Scientist: The target is the MTTase N-terminal domain of ribosomal protein uS12 methylthiotransferase RimO from Syntrophotalea carbinolica.

Target sequence: RKVSMISLGCAKNLVDAEVMLGYLPQDRFEITTDEAQADIIIVNTCGFISDAKEESVETLLEAIEYKKSGNCTLLVVTGCLSQRYAEDMAKELPEVDILLGTGDVPRILELIEAHDR

Starting minibinder sequence: NNEELVKLEILIRIARFLVLVEYYEEAPKGEFDYEKAVEFTKRDLRKNFPNMSDKRVERIARKVLKEVKAQ

Backbone model:
Amino acid sequence: RKVSMISLGCAKNLVDAEVMLGYLPQDRFEITTDEAQADIIIVNTCGFISDAKEESVETLLEAIEYKKSGNCTLLVVTGCLSQRYAEDMAKELPEVDILLGTGDVPRILELIEAHDR
Amino acid sequence: NNEELVKLEILIRIARFLVLVEYYEEAPKGEFDYEKAVEFTKRDLRKNFPNMSDKRVERIARKVLKEVKAQ
């Protein structure tokens, strides 16, 4: 399965993204930079506020569009604020399949596999 | 056209969520700027719907902000 990760905001998100992808077995997951071909899109965000907000709108809009009419079957949102606002996100963005808090990063494979069943 | 209306609905939901997050994070600190949030939302609408009238852009953006504050 092809996985695309989009990291929004600071350089710390890029490091966290690399750690998160390390939990995915390479014999079953292929990392791609082409969201249009991805089976799984992961949006990694710590910055829903001000400077990252416009980038977040465009990223989420594109990801939802790929899920509706592209190859994407699974949309994951992760980051520090996604856990805090999970209930509000589920109301407004039901297209998001998995909300991954920072403490849940090691469980990403488990959560993907549970969703696929 | 139906596809454009679906895209607009999705954008409005994203914008409402992000404004809600900003409101809850910034308003307790006295740092939430209502007019700046309206302008941000208008910019997103113009980028994605370049043919939408300025009046409609303004009306939608202010409705999003009003809905967040009413919560």

Every structure and binding outcome here comes from computation, not experiment.

The first design makes the binder edits V21A and E22Q. Val21 rests on the target's Phe48 and Tyr85, and Glu22 forms a salt bridge with its Lys53. Where does this design stand relative to the start?

Colleague: Behind it in predicted binding, so the start remains the running best. Ala21 keeps both aromatic partners and adds target Met89, while Gln22 turns to target Ile49 and Ser50. Losing the salt bridge may be the cost.

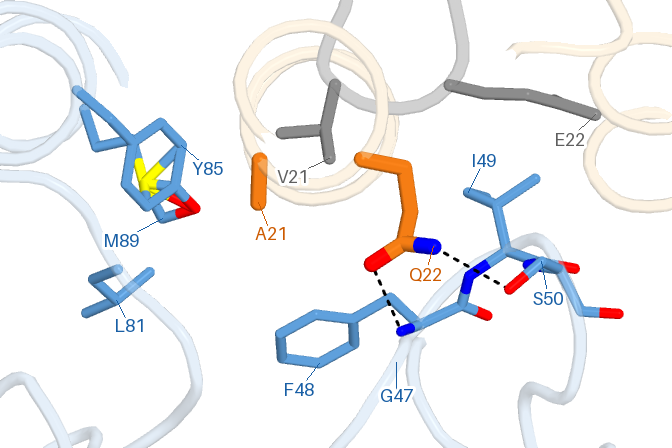
V21A and E22Q near target Phe48, Ile49, Ser50 and Tyr85, with old side chains gray, new ones orange and target residues blue. Here and below, any dashes link polar atoms that lie close in one sampled model; the text goes by what most predictions agree on, which may be fewer bonds.

Scientist: Would the binder bind better or worse after E22Q with Y24K? Glu22 pairs with target Lys53, and Tyr24 lies against target Tyr85.

Colleague: Neither, it is predicted to be similar, so the start stays. Gln22 hydrogen-bonds to Lys53, while Lys24 keeps Tyr85 and forms a salt bridge with target Asp88. One charge pair gained may offset one lost.

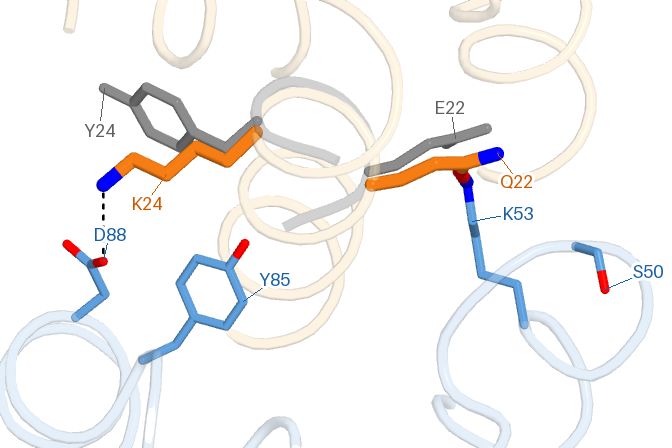
E22Q and Y24K with target Lys53, Tyr85 and Asp88.

Scientist: Explain briefly how V21A with Y24K changes binding. Both old residues touch target Tyr85, and Val21 also meets target Phe48.

Colleague: The pair boosts predicted binding and gives a new running best. Ala21 keeps both contacts, and Lys24 adds the bridge to target Asp88. Binder Phe40 also reaches target Val57. The likely advantage is gaining a charge pair while binder Glu22 keeps its own.

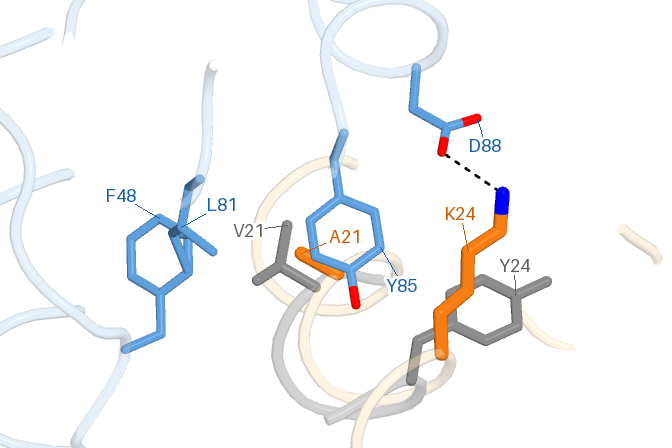
V21A and Y24K with target Phe48, Tyr85 and Asp88.

Scientist: On the binder's second helix, Phe40 covers target Lys53, Glu54 and Val57, and Asn48 hydrogen-bonds to target Glu58. Where does a design adding F40H and N48S stand?

Colleague: Behind the running best, as modelled. His40 retains only Lys53, and Ser48 loses the hydrogen bond and just grazes target Leu61. Both smaller side chains probably leave this surface less well covered.

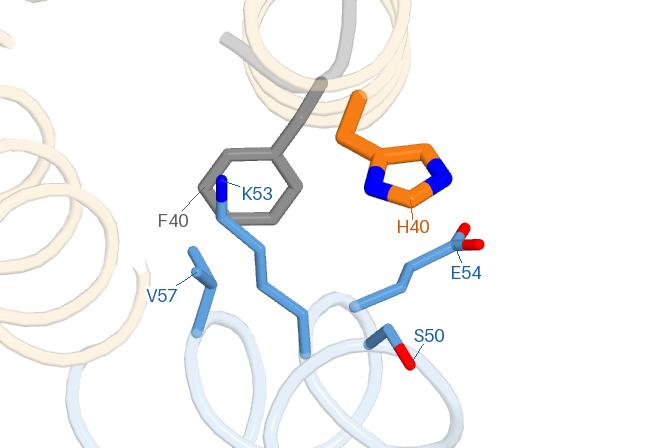
F40H with target Lys53, Glu54 and Val57.

Scientist: Is binding better or worse after K24L and R43K? Lys24 contacts target Tyr85 and Asp88, and Arg43 pairs with target Glu54.

Colleague: Far worse, by prediction. Lys43 preserves its salt bridge, whereas Leu24 touches target Tyr85 and Met89 but cannot pair with Asp88. That suggests charge is worth more than extra hydrophobic contact at 24, though R43K may contribute.

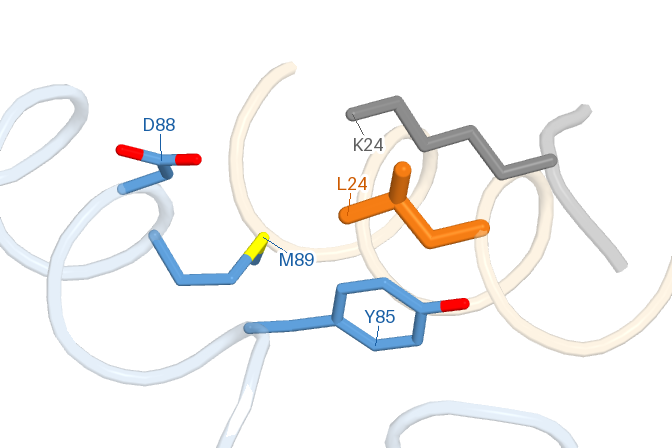
K24L with target Tyr85, Asp88 and Met89.

Scientist: What do E25K and Q71Y do to binding? Glu25 pairs with target Arg84 and hydrogen-bonds to target Tyr85, while the terminal Gln71 brushes target Glu92.

Colleague: They sharply erode predicted binding. Lys25 gives up both interactions and lies on target Phe48, while Tyr71 makes only glancing contact. Placing a positive charge where Arg84 had an acidic partner is the likelier cause.

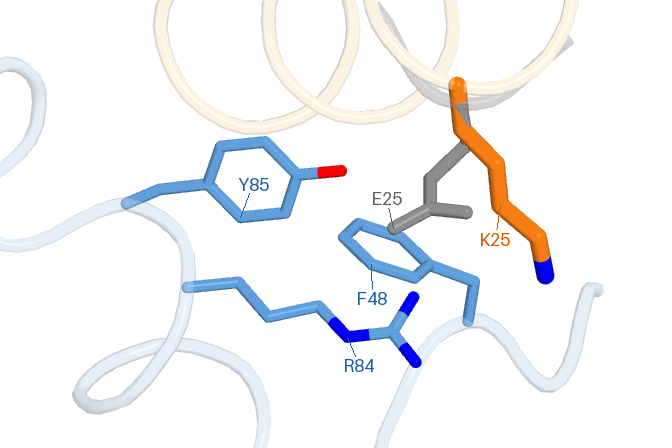
E25K with target Phe48, Arg84 and Tyr85.

Scientist: Next come L11S and E22R. Leu11 skims target Val57 and Leu61, and Glu22 pairs with target Lys53. How does this compare with the running best?

Colleague: It is computed to be far behind. Ser11 stays peripheral, Arg22 loses the salt bridge, and binder Phe40 loses its three target contacts. Repulsion from Lys53 may unsettle this region, and serine may also weaken the helix.

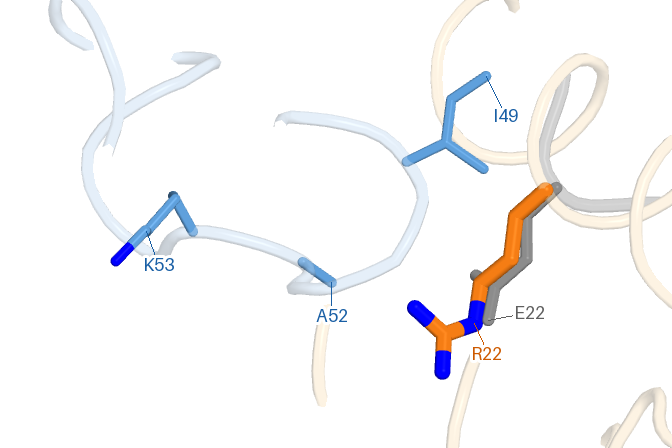
E22R with target Ile49, Ala52 and Lys53.

Scientist: Would the binder bind better or worse after K7R and D44Q? Lys7 touches target Leu61, and Asp44 rests on target Val57, close to target Glu58.

Colleague: Better, the predictions say, and both edits join the running best. Arg7 keeps Leu61 and adds a salt bridge to target Glu65. Gln44 keeps Val57 without setting a negative charge beside Glu58, which now pairs with binder Lys47 and loses its hydrogen bond to binder Asn48. Better charge matching plausibly explains the gain, though neither edit is isolated.

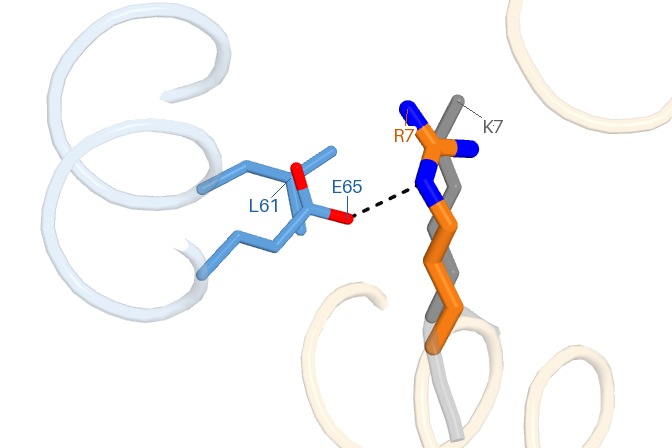
K7R with target Leu61 and Glu65.

Scientist: Describe the effect of R13K and Q71K. Arg13 hydrogen-bonds to the backbone of target Glu92 and pairs with target Glu95, while Gln71 hardly reaches the target.

Colleague: They erode modelled binding. Lys13 keeps the Glu95 bridge but loses the backbone bond, and Lys71 pairs with Glu92. Arginine's branched tip can serve two partners at once, which a new bridge from the chain's end may not replace.

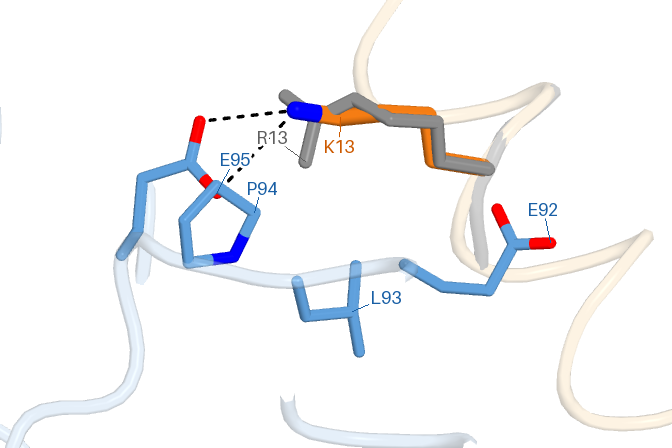
R13K with target Glu92, Leu93 and Glu95.

Scientist: Where do L20H and Q71Y leave the design? Leu20 leans on target Asp88, and Gln71 grazes target Asp88 and Glu92.

Colleague: Behind the running best, in the predictions. His20 scarcely meets Asp88, and Tyr71 finds no lasting partner. The design seems to give up packing for nothing in return.

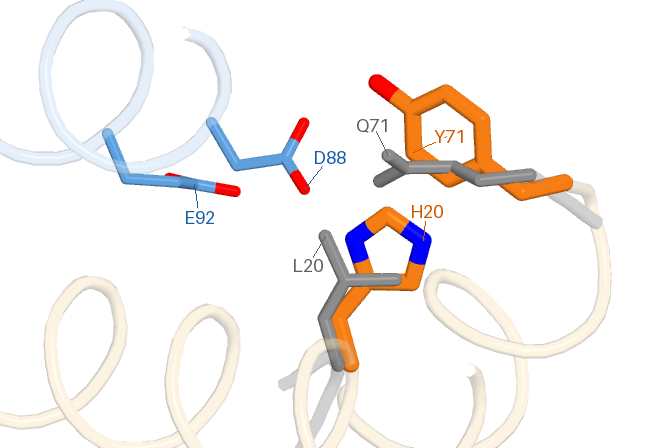
L20H and Q71Y with target Asp88 and Glu92.

Scientist: Better or worse after R16M and L20E? Arg16 forms a salt bridge with target Glu92, and Leu20 touches target Asp88.

Colleague: Much worse binding is expected. Met16 touches Glu92 without the charge pair. Glu20 bridges to target Lys91 but sits near both Asp88 and Glu92. Removing a positive charge and adding a negative one probably suits this acidic patch poorly.

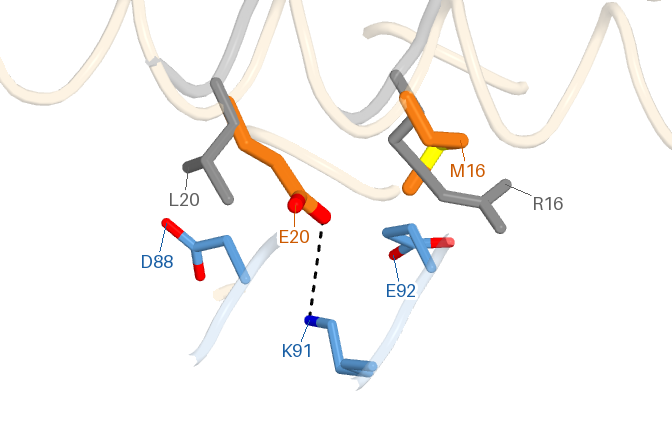
R16M and L20E with target Asp88, Lys91 and Glu92.

Scientist: How do F40E and R43P change binding? Phe40 spans target Lys53, Glu54 and Val57, and Arg43 pairs with that same Glu54.

Colleague: They cut predicted binding severely. Glu40 trades broad packing for a salt bridge with Lys53, and Pro43 has no stable target contact. Proline lacks the backbone hydrogen that a helix relies on, so it may also distort the binder.

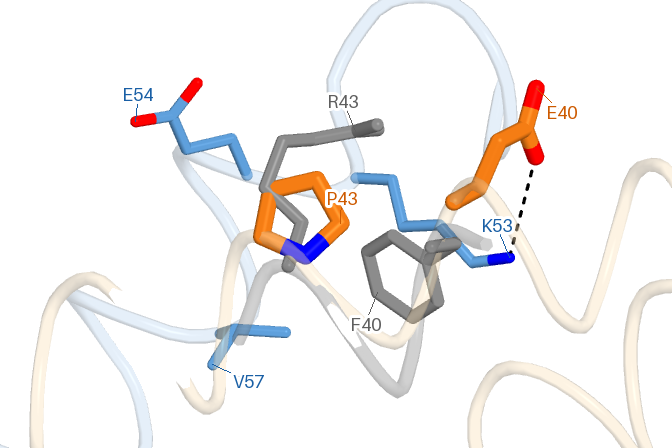
F40E and R43P with target Lys53, Glu54 and Val57.

Scientist: Where does a design with R7T and Q44H stand? Arg7 contacts target Leu61 and Glu65, and Gln44 sits on target Val57.

Colleague: Far behind the running best, as computed. Thr7 replaces the Glu65 salt bridge with a hydrogen bond, while His44 adds hydrogen bonds to target Glu54 and Glu58. The lost charge pair may matter, but the contacts do not explain so large a drop.

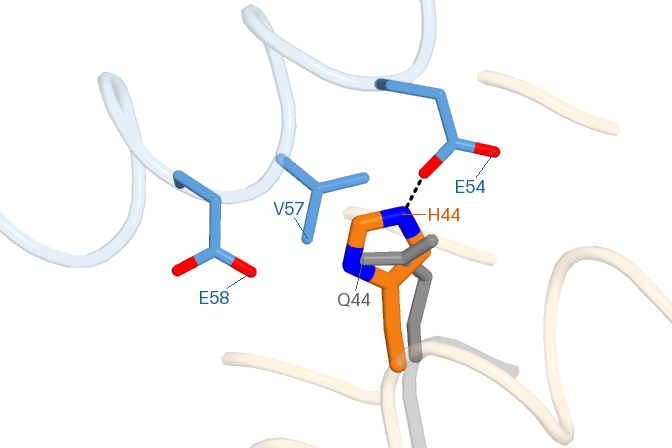
Q44H with target Glu54, Val57 and Glu58.

Scientist: Would binding be better or worse with R16K and A21Q? Arg16 pairs with target Glu92, and Ala21 sits against target Tyr85.

Colleague: Worse, according to the predictions. Lys16 keeps the bridge, and Gln21 adds a hydrogen bond to target Asp88. However, Tyr85 loses its packing with binder Lys24 and its hydrogen bond to binder Glu25, so the larger glutamine may be crowding its neighbours.

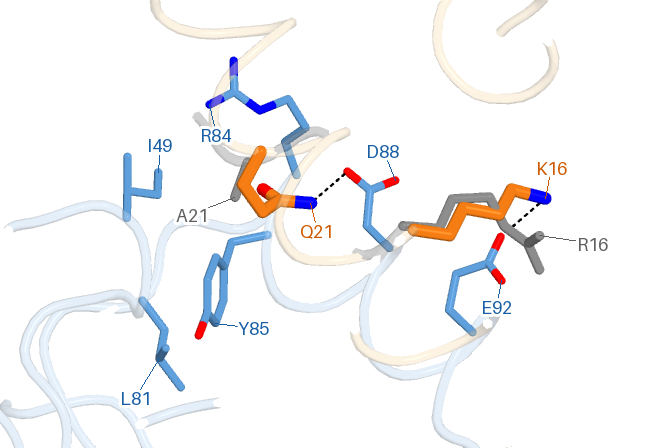
R16K and A21Q with target Arg84, Tyr85, Asp88 and Glu92.

Scientist: Explain what I14V and L18A do. Ile14 nestles among target Val57, Leu60, Leu61 and Ile64, and Leu18 meets target Lys53 and Ser56.

Colleague: They weaken predicted binding. Val14 loses Leu61 and Ile64 while gaining target Leu93, and Ala18 exchanges Ser56 for target Phe48. The shorter side chains probably fill this largely hydrophobic surface less completely.

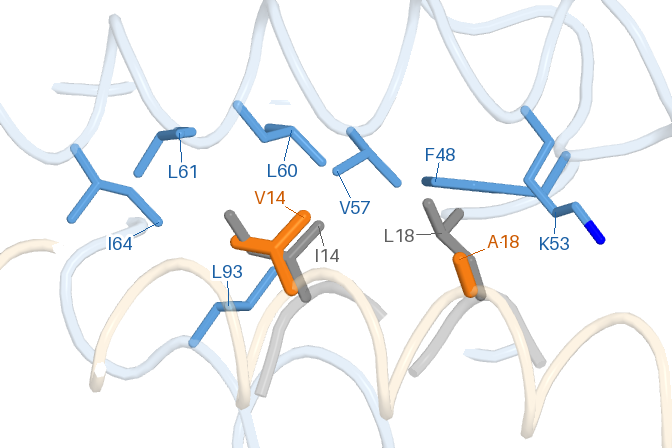
I14V and L18A with target Phe48, Lys53, Val57, Leu60, Leu61 and Ile64.

Scientist: How does R16N with F40Y compare with the running best? Arg16 bridges to target Glu92, and Phe40 lies across target Lys53, Glu54 and Val57.

Colleague: It is predicted to fall far behind. Asn16 still touches Glu92 but has no salt bridge. Tyr40 keeps the ring's contacts and hydrogen-bonds to the backbone of Lys53, which loses touch with binder Leu18. The missing bridge is the likelier cause, since the design with Met16 also falls steeply, but Tyr40 may share the blame.

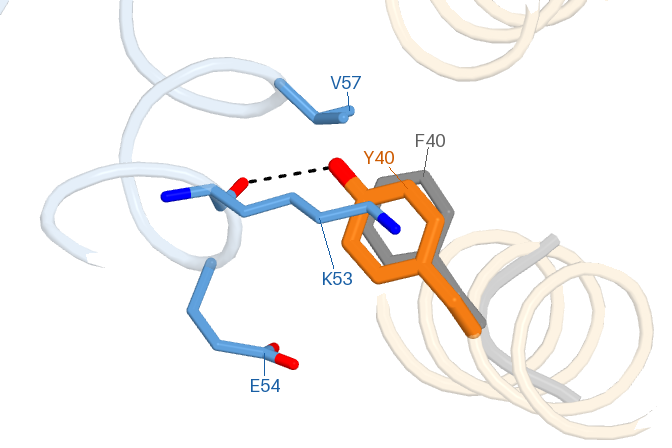
F40Y with target Lys53, Glu54 and Val57.

Scientist: Does the binder do better or worse after F17H and K24T? Phe17 contacts target Leu81, Tyr85, Asp88, Met89 and Glu92, and Lys24 shares Tyr85 and Asp88.

Colleague: Far worse, as modelled. His17 loses Leu81 and Glu92, and Thr24 touches only target Arg84. Binder Glu25 also loses its salt bridge and hydrogen bond. Hydrophobic packing and the polar network beside it appear to weaken together.

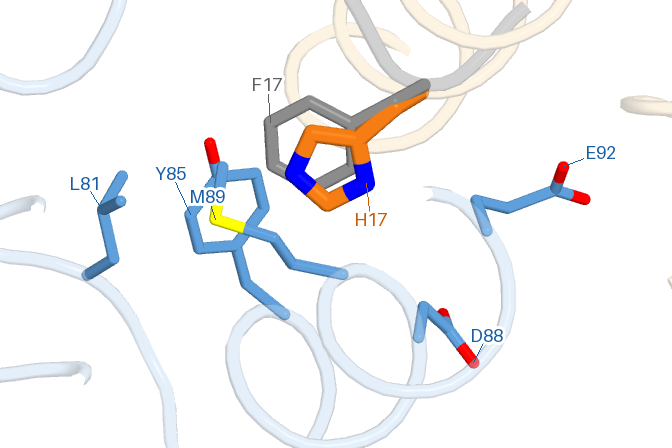
F17H with target Leu81, Tyr85, Asp88, Met89 and Glu92.

Scientist: Which design is best overall?

Colleague: The one carrying K7R, V21A, Y24K and D44Q. It is predicted to bind far better than the start, and its interface is modelled with confidence.

Final sequence: NNEELVRLEILIRIARFLVLAEYKEEAPKGEFDYEKAVEFTKRQLRKNFPNMSDKRVERIARKVLKEVKAQ

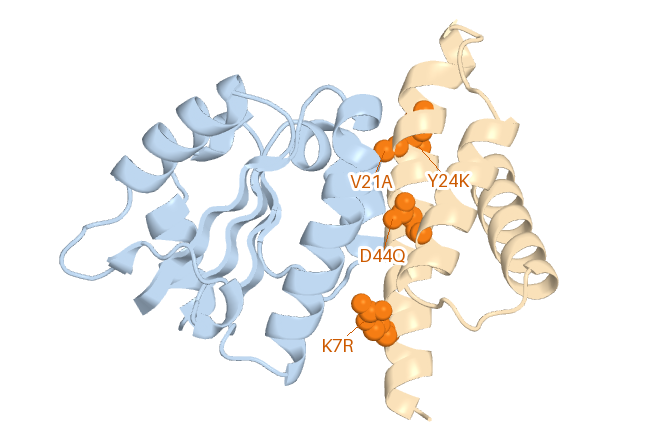
The final complex, with the target pale blue, the binder pale orange and the side chains that differ from the start as orange spheres.

Scientist: What does this target want from a binder?

Colleague: The predictions favor a hydrophobic centre ringed by matched charges, although the paired edits make each position's role an inference. On the binder's first helix, Ile10 and Ile14 cover the patch around target Leu61 and Ile64, and Phe17 lies among target Leu81, Tyr85 and Met89. Leucines at 18 and 20 extend the packing, and a small alanine suits 21 when Glu22 and Lys24 are present.

Around that centre, the favored binder has arginines at 7, 13 and 16, facing target Glu65, Glu95 and Glu92 respectively, and a lysine at 24 facing target Asp88. Its glutamates at 22 and 25 meet target Lys53 and Arg84. Its second helix supplies Phe40 for packing, Arg43 and Lys47 for target Glu54 and Glu58, and a neutral Gln44 between them.

The predictions disfavor designs that reverse the binder's charge at 22 or 25, remove it at 7, 16 or 24, or put an acid at 20 or 44. They also disfavor shrinking 14 and 18, making 17 or 40 more polar, and placing proline in the second helix. A new hydrogen bond or salt bridge often fails to make up for the packing or charge pair lost alongside it.